# Minibinder design against ribosomal protein uL22

The target was the bacterial large ribosomal subunit protein uL22.

Target sequence: MEAVAKLRDCPTSPRKMRLVVDLIRGQKVEYALHILKYNPKEASIRLEKLLLSAVANWQAKNEGAAIEESGLIVKEAFVDGGRQLKRLRPAPQGRGHRIRKRSNHVTLVVDSKKDQKES

Starting binder: SEEEDIRMFAKLLVEHFGGSPEKAIAFMKMFLRVYEEEGDDPDDDDFVFYRKVLKQLKKMKAQQ

A model of the two together, with the target as the first chain:
């Protein structure tokens, strides 16, 4: 049974988050955690925590299943957001003010490769 | 340490792209382009880290 975890209002640019999400989409969870660990930057730190939450949710739905034996993968991973889209190519507006304008929402879906068709 | 993180991340990127340093380099250049286009400070820790990863990837390619 697949499990989902969602992060809302992450204060990282959706483009930057998508770069990191692309590295983990479709990967084994163990591998994904390694690649996030050695990229210890804001987006990766948040994404690592989110992935661990998705695994915990999976464990709760699949009691008695060993995580290592279940071959968990990041089945789906996507970023939604971009609240500043109305003028993505603005005139040379100043920057010097910390813009908290952009946020993103990240969804991770983890599933077991072994839980395909046992019926 | 940051230096260990750089080496390991570069290694993992090459593995991610099937052992191709060229593909990993192309990806990291796209990564840096996003930071540049978003107007990030060149001295920001993330920007600096990823530039160092690119240098490591180029070194790995040259040592093939």
């Amino acid at each position: 049974m697949e499990a989902v975890a969602k992060l809302r209002d992450c204060p990282t640019s959706p483009r930057k988050m998508r770069l990191v999400v692309d590295l983990i989409r479709g990967q084994k969870v163990e591998y994904a955690l390694h690649i996030l660990k050695y990229n210890p930057k804001e987006a990766s730190i948040r994404l690592e925590k989110l992935l661990l939450s998705a695994v915990a949710n999976w464990q709760a739905k699949n009691e008695g299943a060993a995580i290592e034996e279940s071959g968990l993968i990041v089945k789906e991973a996507f970023v939604d957001g971009g609240r500043q889209l109305k003028r993505l190519r603005p005139a040379p507006q100043g920057r010097g003010h910390r813009i908290r304008k952009r946020s993103n929402h990240v969804t991770l879906v983890v599933d077991s490769k072994k839980d395909q068709k046992e019926s | 340490s940051e230096e260990e993180d750089i080496r390991m991340f570069a290694k993992l990127l090459v593995e991610h792209f099937g052992g191709s340093p060229e593909k990993a380099i192309a990806f990291m250049k796209m990564f840096l382009r996003v930071y540049e286009e978003e107007g990030d400070d060149p001295d920001d820790d993330d920007f600096v880290f990823y530039r160092k990863v690119l240098k490591q990837l180029k070194k790995m390619k040259a040592q093939q």

All structures and outcomes here are computed predictions, and none was measured in the lab.

## 1. Position 9

Predicted binding was weaker with leucine in place of the binder's Phe9. From the first helix, the phenyl ring had reached the target's Leu23, Ile35, Tyr38 and Asn39, whereas leucine only grazed Ile35 and Tyr38. The smaller side chain probably could not span this largely nonpolar patch.

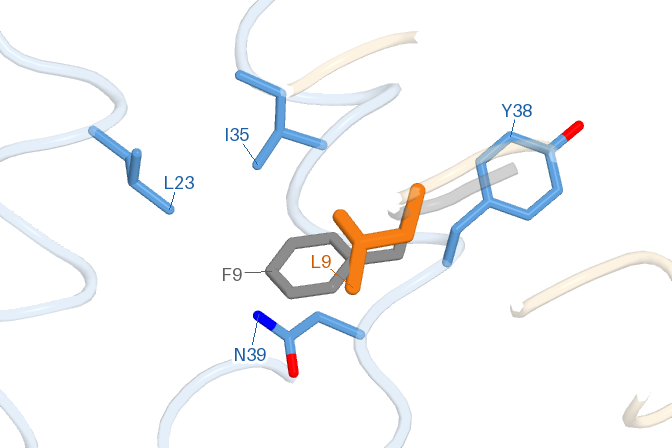
Leucine in place of binder Phe9 near target Leu23, Ile35, Tyr38 and Asn39, with the old side chain gray, the new one orange and target residues blue. Each close-up shows one of several predicted models, with close polar atoms joined by dashes; the text counts only contacts that most of the models share.

## 2. Positions 13, 27 and 49

With aspartate in place of the binder's Leu13, methionine in place of Phe27 and tyrosine in place of Phe49, modelled recognition of the target was poorer. Asp13 almost lost the contact with target Leu23, while Met27 kept its own. Tyr49 hydrogen-bonded to the backbone of target Tyr38 but no longer rested on Asn39. A charge beside a nonpolar leucine was a plausible cost, though the replacements were not separated.

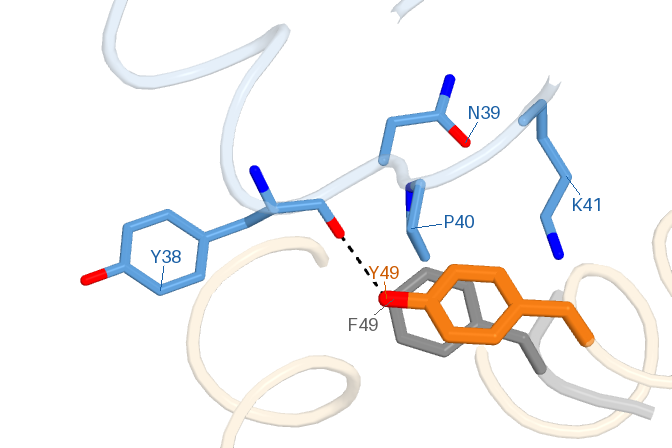
Tyrosine in place of binder Phe49, with target Tyr38, Asn39, Pro40 and Lys41.

## 3. Positions 8, 16 and 38

Tryptophan in place of the binder's Met8, isoleucine in place of His16 and aspartate in place of Glu38 left the predicted hold on the target far looser. The original residues had been spread across the site: Met8 lay on target Tyr38, His16 hydrogen-bonded to the backbone of Leu23, and Glu38 reached Ser13, Lys16 and Arg102. The mutant could not be placed reliably, so its contacts could not identify a cause.

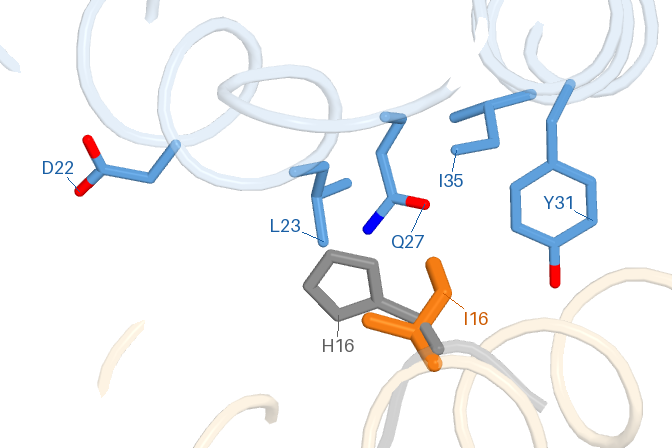
Isoleucine in place of binder His16, with target Asp22, Leu23, Gln27, Tyr31 and Ile35.

## 4. Position 27

Introduced alone, tryptophan in place of the binder's Phe27 tightened predicted binding. In the second helix, phenylalanine had touched only target Leu23, while the larger indole covered Leu19 as well. Binder Phe31 also gained target Lys16 and Val20, and binder Glu38 formed a salt bridge with that lysine, suggesting a better-seated helix. This mutant became the current lead.

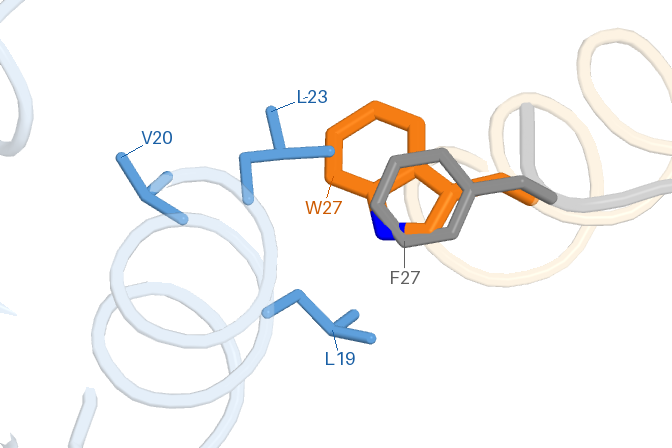
Tryptophan in place of binder Phe27, with target Leu19, Val20 and Leu23.

## 5. Position 8

Computed binding was weaker with asparagine in place of the binder's Met8. Both side chains touched target Tyr38, but binder Phe9 and Leu12 now lost target Ile35, and Leu12 lost its backbone hydrogen bond to target Tyr31. Short, polar and less suited to a helix, asparagine may have unsettled this stretch.

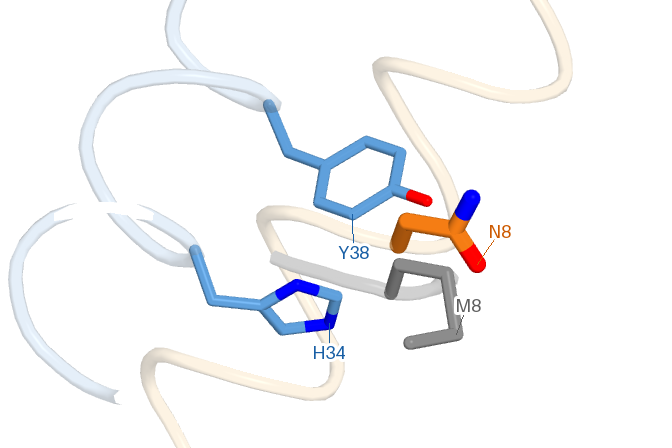
Asparagine in place of binder Met8, with target His34 and Tyr38.

## 6. Position 13

In the mutant with isoleucine in place of the binder's Leu13, predicted recognition was poorer. Leucine had rested against target Leu23, but its isomer made no lasting contact. Isoleucine is similarly hydrophobic but branches nearer the backbone, so shape seemed to matter at this spot on the first helix.

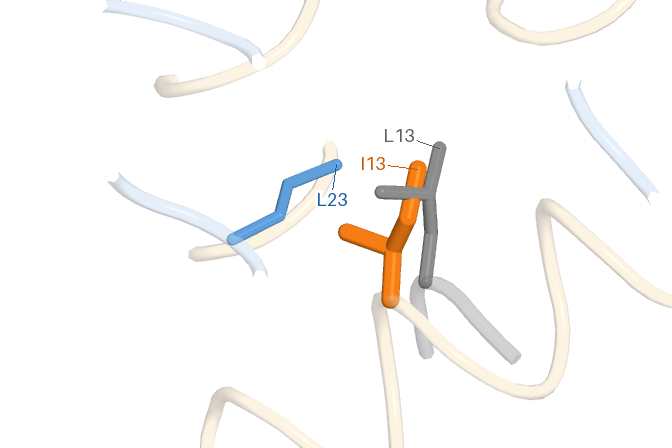
Isoleucine in place of binder Leu13, with target Leu23.

## 7. Position 31

Methionine in place of the binder's Phe31 left the modelled grip tighter. It kept the ring's contacts with target Lys16 and Leu19 and gave up Val20. One turn away, binder Trp27 gained a hydrogen bond to the backbone of target Leu19, perhaps because the flexible methionine let the indole settle. The current lead now carried Trp27 and Met31.

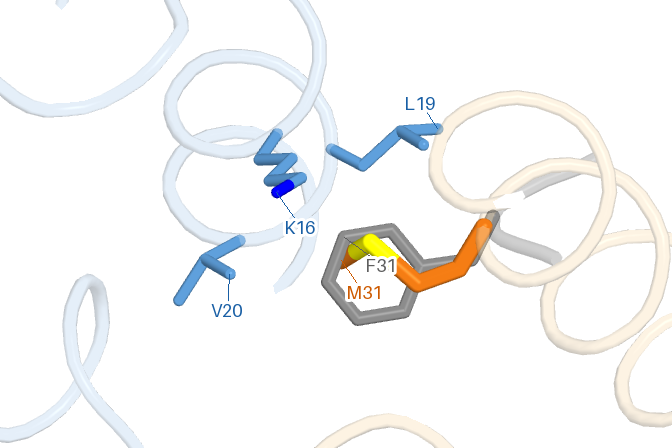
Methionine in place of binder Phe31, with target Lys16, Leu19 and Val20.

## 8. Position 16

Built into the current lead, tryptophan in place of the binder's His16 loosened predicted binding. It preserved histidine's packing against target Leu23 and the hydrogen bond to that residue's backbone, and it added Gln27 and Tyr31. These contacts did not explain the decline, although the indole may have been too bulky.

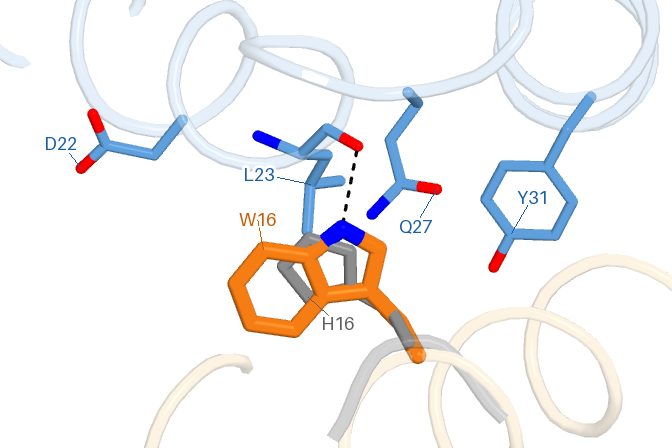
Tryptophan in place of binder His16, with target Asp22, Leu23, Gln27 and Tyr31.

## 9. Positions 16, 35 and 41

Predicted binding was stronger with phenylalanine in place of the binder's His16, histidine in place of Tyr35 and proline in place of Asp41. Phe16 lacked the hydrogen bond to target Leu23, but lay against Leu23, Gln27 and Tyr31, with a backbone hydrogen bond to the last. His35 touched target Lys16 as tyrosine had, and loop position 41 still had no steady contact. Binder Asp45 gained a salt bridge with target Lys41. No single replacement could be credited, and all three entered the current lead.

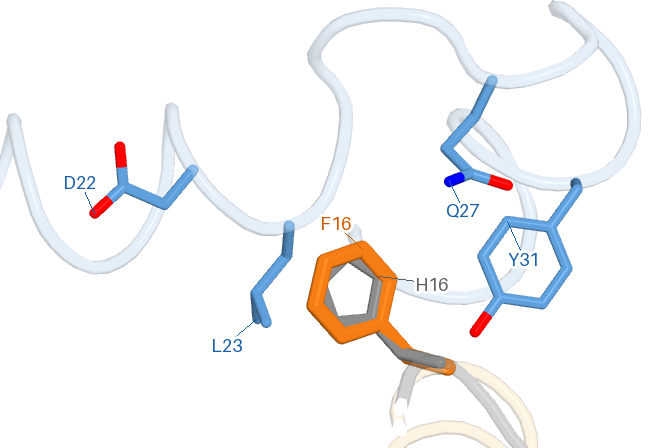
Phenylalanine in place of binder His16, with target Asp22, Leu23, Gln27 and Tyr31.

## 10. Position 16

With leucine in place of the binder's Phe16, computed recognition was essentially intact. Leucine kept the ring's partners and added target Ile35, which binder Phe9 lost, while binder Phe17 picked up target Leu23. An aromatic ring therefore appeared unnecessary here. The current lead retained Phe16.

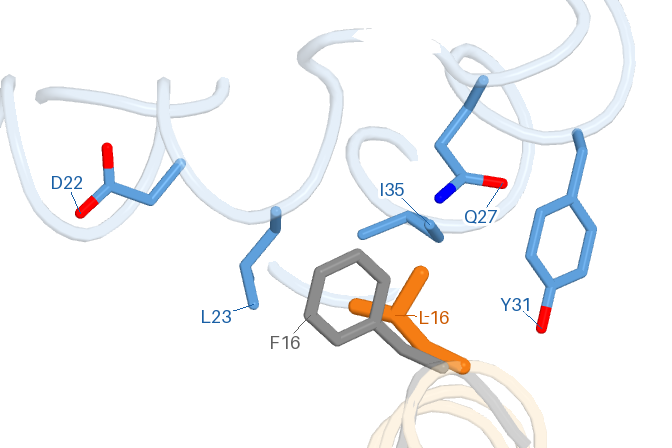
Leucine in place of binder Phe16, with target Asp22, Leu23, Gln27, Tyr31 and Ile35.

## 11. Positions 37, 40 and 44

Methionine in place of the binder's Glu37, tyrosine in place of Asp40 and valine in place of Asp44 left the predicted hold far looser. No dependable binding arrangement emerged. Glu37 and Asp40 had formed salt bridges with target Arg15 and Lys16, respectively, while Asp44 had no regular partner. Removing acids that faced this basic patch was a likely cause, but no replacement was tested alone.

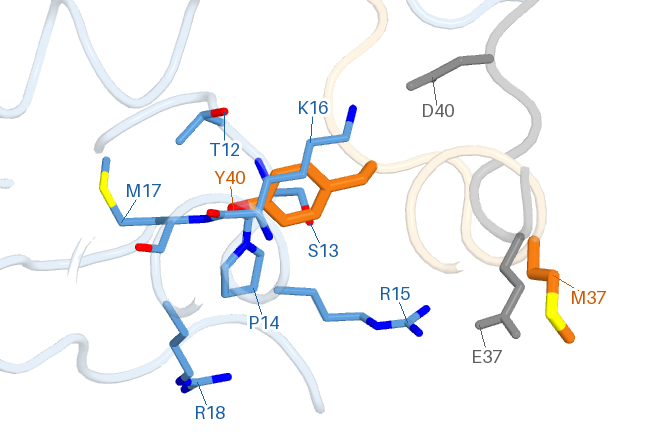
Methionine in place of binder Glu37 and tyrosine in place of Asp40, laid onto the earlier design's pose, with target residues Thr12 through Arg18.

## 12. Position 31

Placed in the current lead, glycine in place of the binder's Met31 greatly loosened modelled binding. Methionine had covered target Lys16 and Leu19, but glycine scarcely met Leu19, and binder Trp27 lost its hydrogen bond there. New contacts from binder Val34 and Glu38 did not compensate. Glycine probably left a cavity and may also have destabilized the second helix.

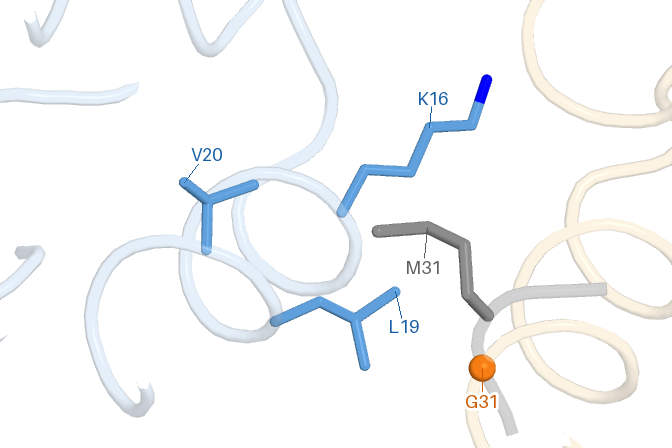
Glycine in place of binder Met31, with target Lys16, Leu19 and Val20.

## 13. Position 49

Binding was predicted to be weaker with glutamine in place of the binder's Phe49. From the third helix, the ring had lain across the target's loop residues Asn39, Pro40 and Lys41. Glutamine reached only Pro40, and the salt bridge to Lys41 passed from binder Asp45 to Asp46. A narrow, polar side chain seemed a poor substitute for the flat ring.

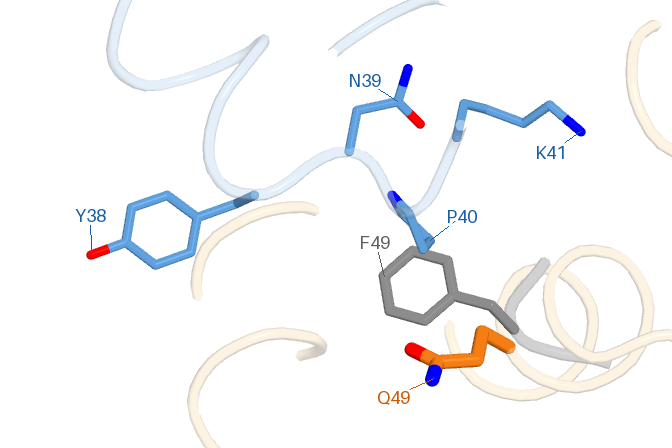
Glutamine in place of binder Phe49, with target Tyr38, Asn39, Pro40 and Lys41.

## 14. Position 12

In the mutant with valine in place of the binder's Leu12, modelled recognition was poorer. Leucine had contacted Tyr31, His34 and Ile35 along a target helix, with a backbone hydrogen bond to Tyr31. Valine kept only Ile35, and neighbouring binder residues lost packing too. It was probably too short for this surface.

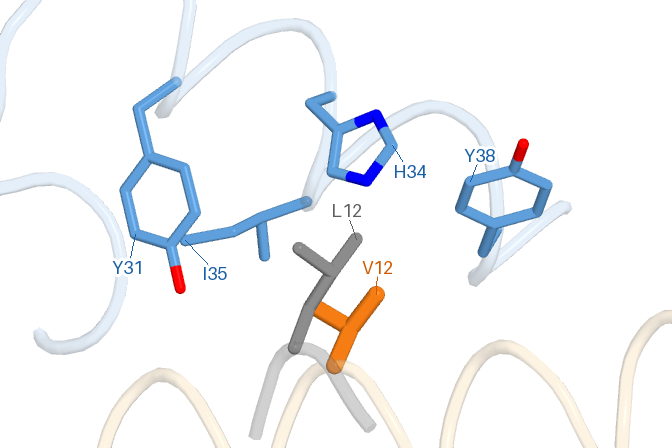
Valine in place of binder Leu12, with target Tyr31, His34, Ile35 and Tyr38.

## 15. Position 34

Tyrosine in place of the binder's Val34 left the predicted hold about as it was. It added target Leu19 to valine's contacts with Arg15 and Lys16, and binder Glu38 gained a salt bridge to Arg15. Across the interface, however, binder Phe16 came away from target Tyr31, so gains and losses may have cancelled. The current lead kept valine.

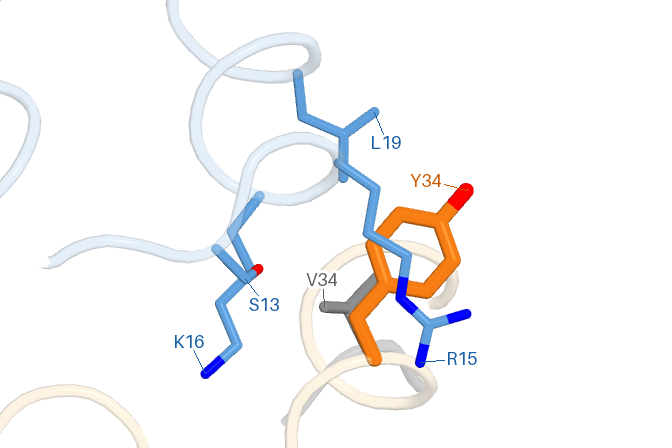
Tyrosine in place of binder Val34, with target Ser13, Arg15, Lys16 and Leu19.

## 16. Position 49

Engineered into the current lead, leucine in place of the binder's Phe49 loosened computed binding. Like glutamine, it touched target Pro40 but missed Asn39 and Lys41, and binder Asp45 again lost its salt bridge. Hydrophobicity alone was apparently insufficient without the breadth of the ring.

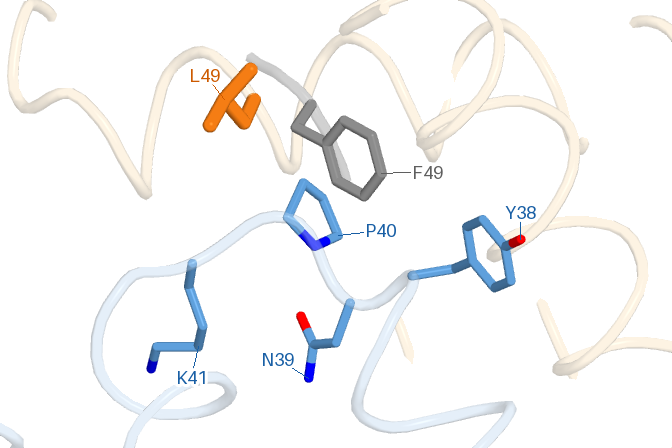
Leucine in place of binder Phe49, with target Tyr38, Asn39, Pro40 and Lys41.

## The final design and what the target favors

The best design was mutant 9, which carried Phe16, Trp27, Met31, His35 and Pro41. Its interface was modelled with confidence, and its predicted binding was far stronger than the starting binder's.

Final binder: SEEEDIRMFAKLLVEFFGGSPEKAIAWMKMMLRVHEEEGDPPDDDDFVFYRKVLKQLKKMKAQQ

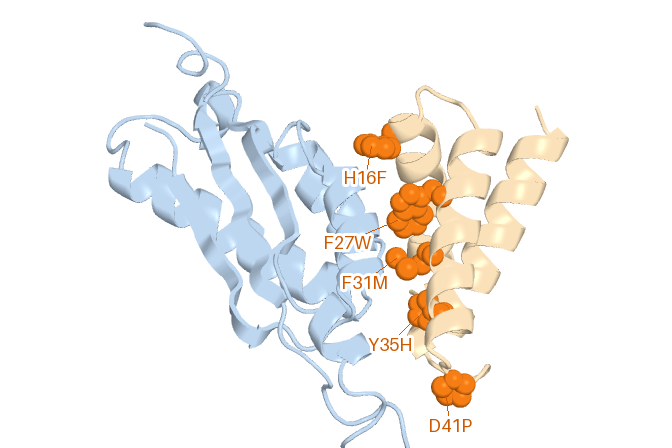
The final complex, with the target pale blue, the binder pale orange and side chains that differ from the start as orange spheres.

The predictions favored well-fitted nonpolar side chains over the target's Leu19, Leu23, Tyr31, Ile35 and Tyr38. On the binder's first helix, that meant Met8, Phe9, Leu12, Leu13 and either phenylalanine or leucine at 16. On the second, it meant a large Trp27 beside a flexible Met31, with valine or tyrosine at 34. On the third, Phe49 was preferred against the target's Asn39–Lys41 loop. The predictions also supported keeping binder Glu37, Glu38 and Asp40 opposite target Arg15 and Lys16, though these acids were only changed alongside other residues.

Changes to avoid in the binder were smaller side chains at 9, 12 and 49, asparagine at 8, isoleucine at 13, tryptophan at 16 and especially glycine at 31. Extra contacts alone did not guarantee stronger predicted binding.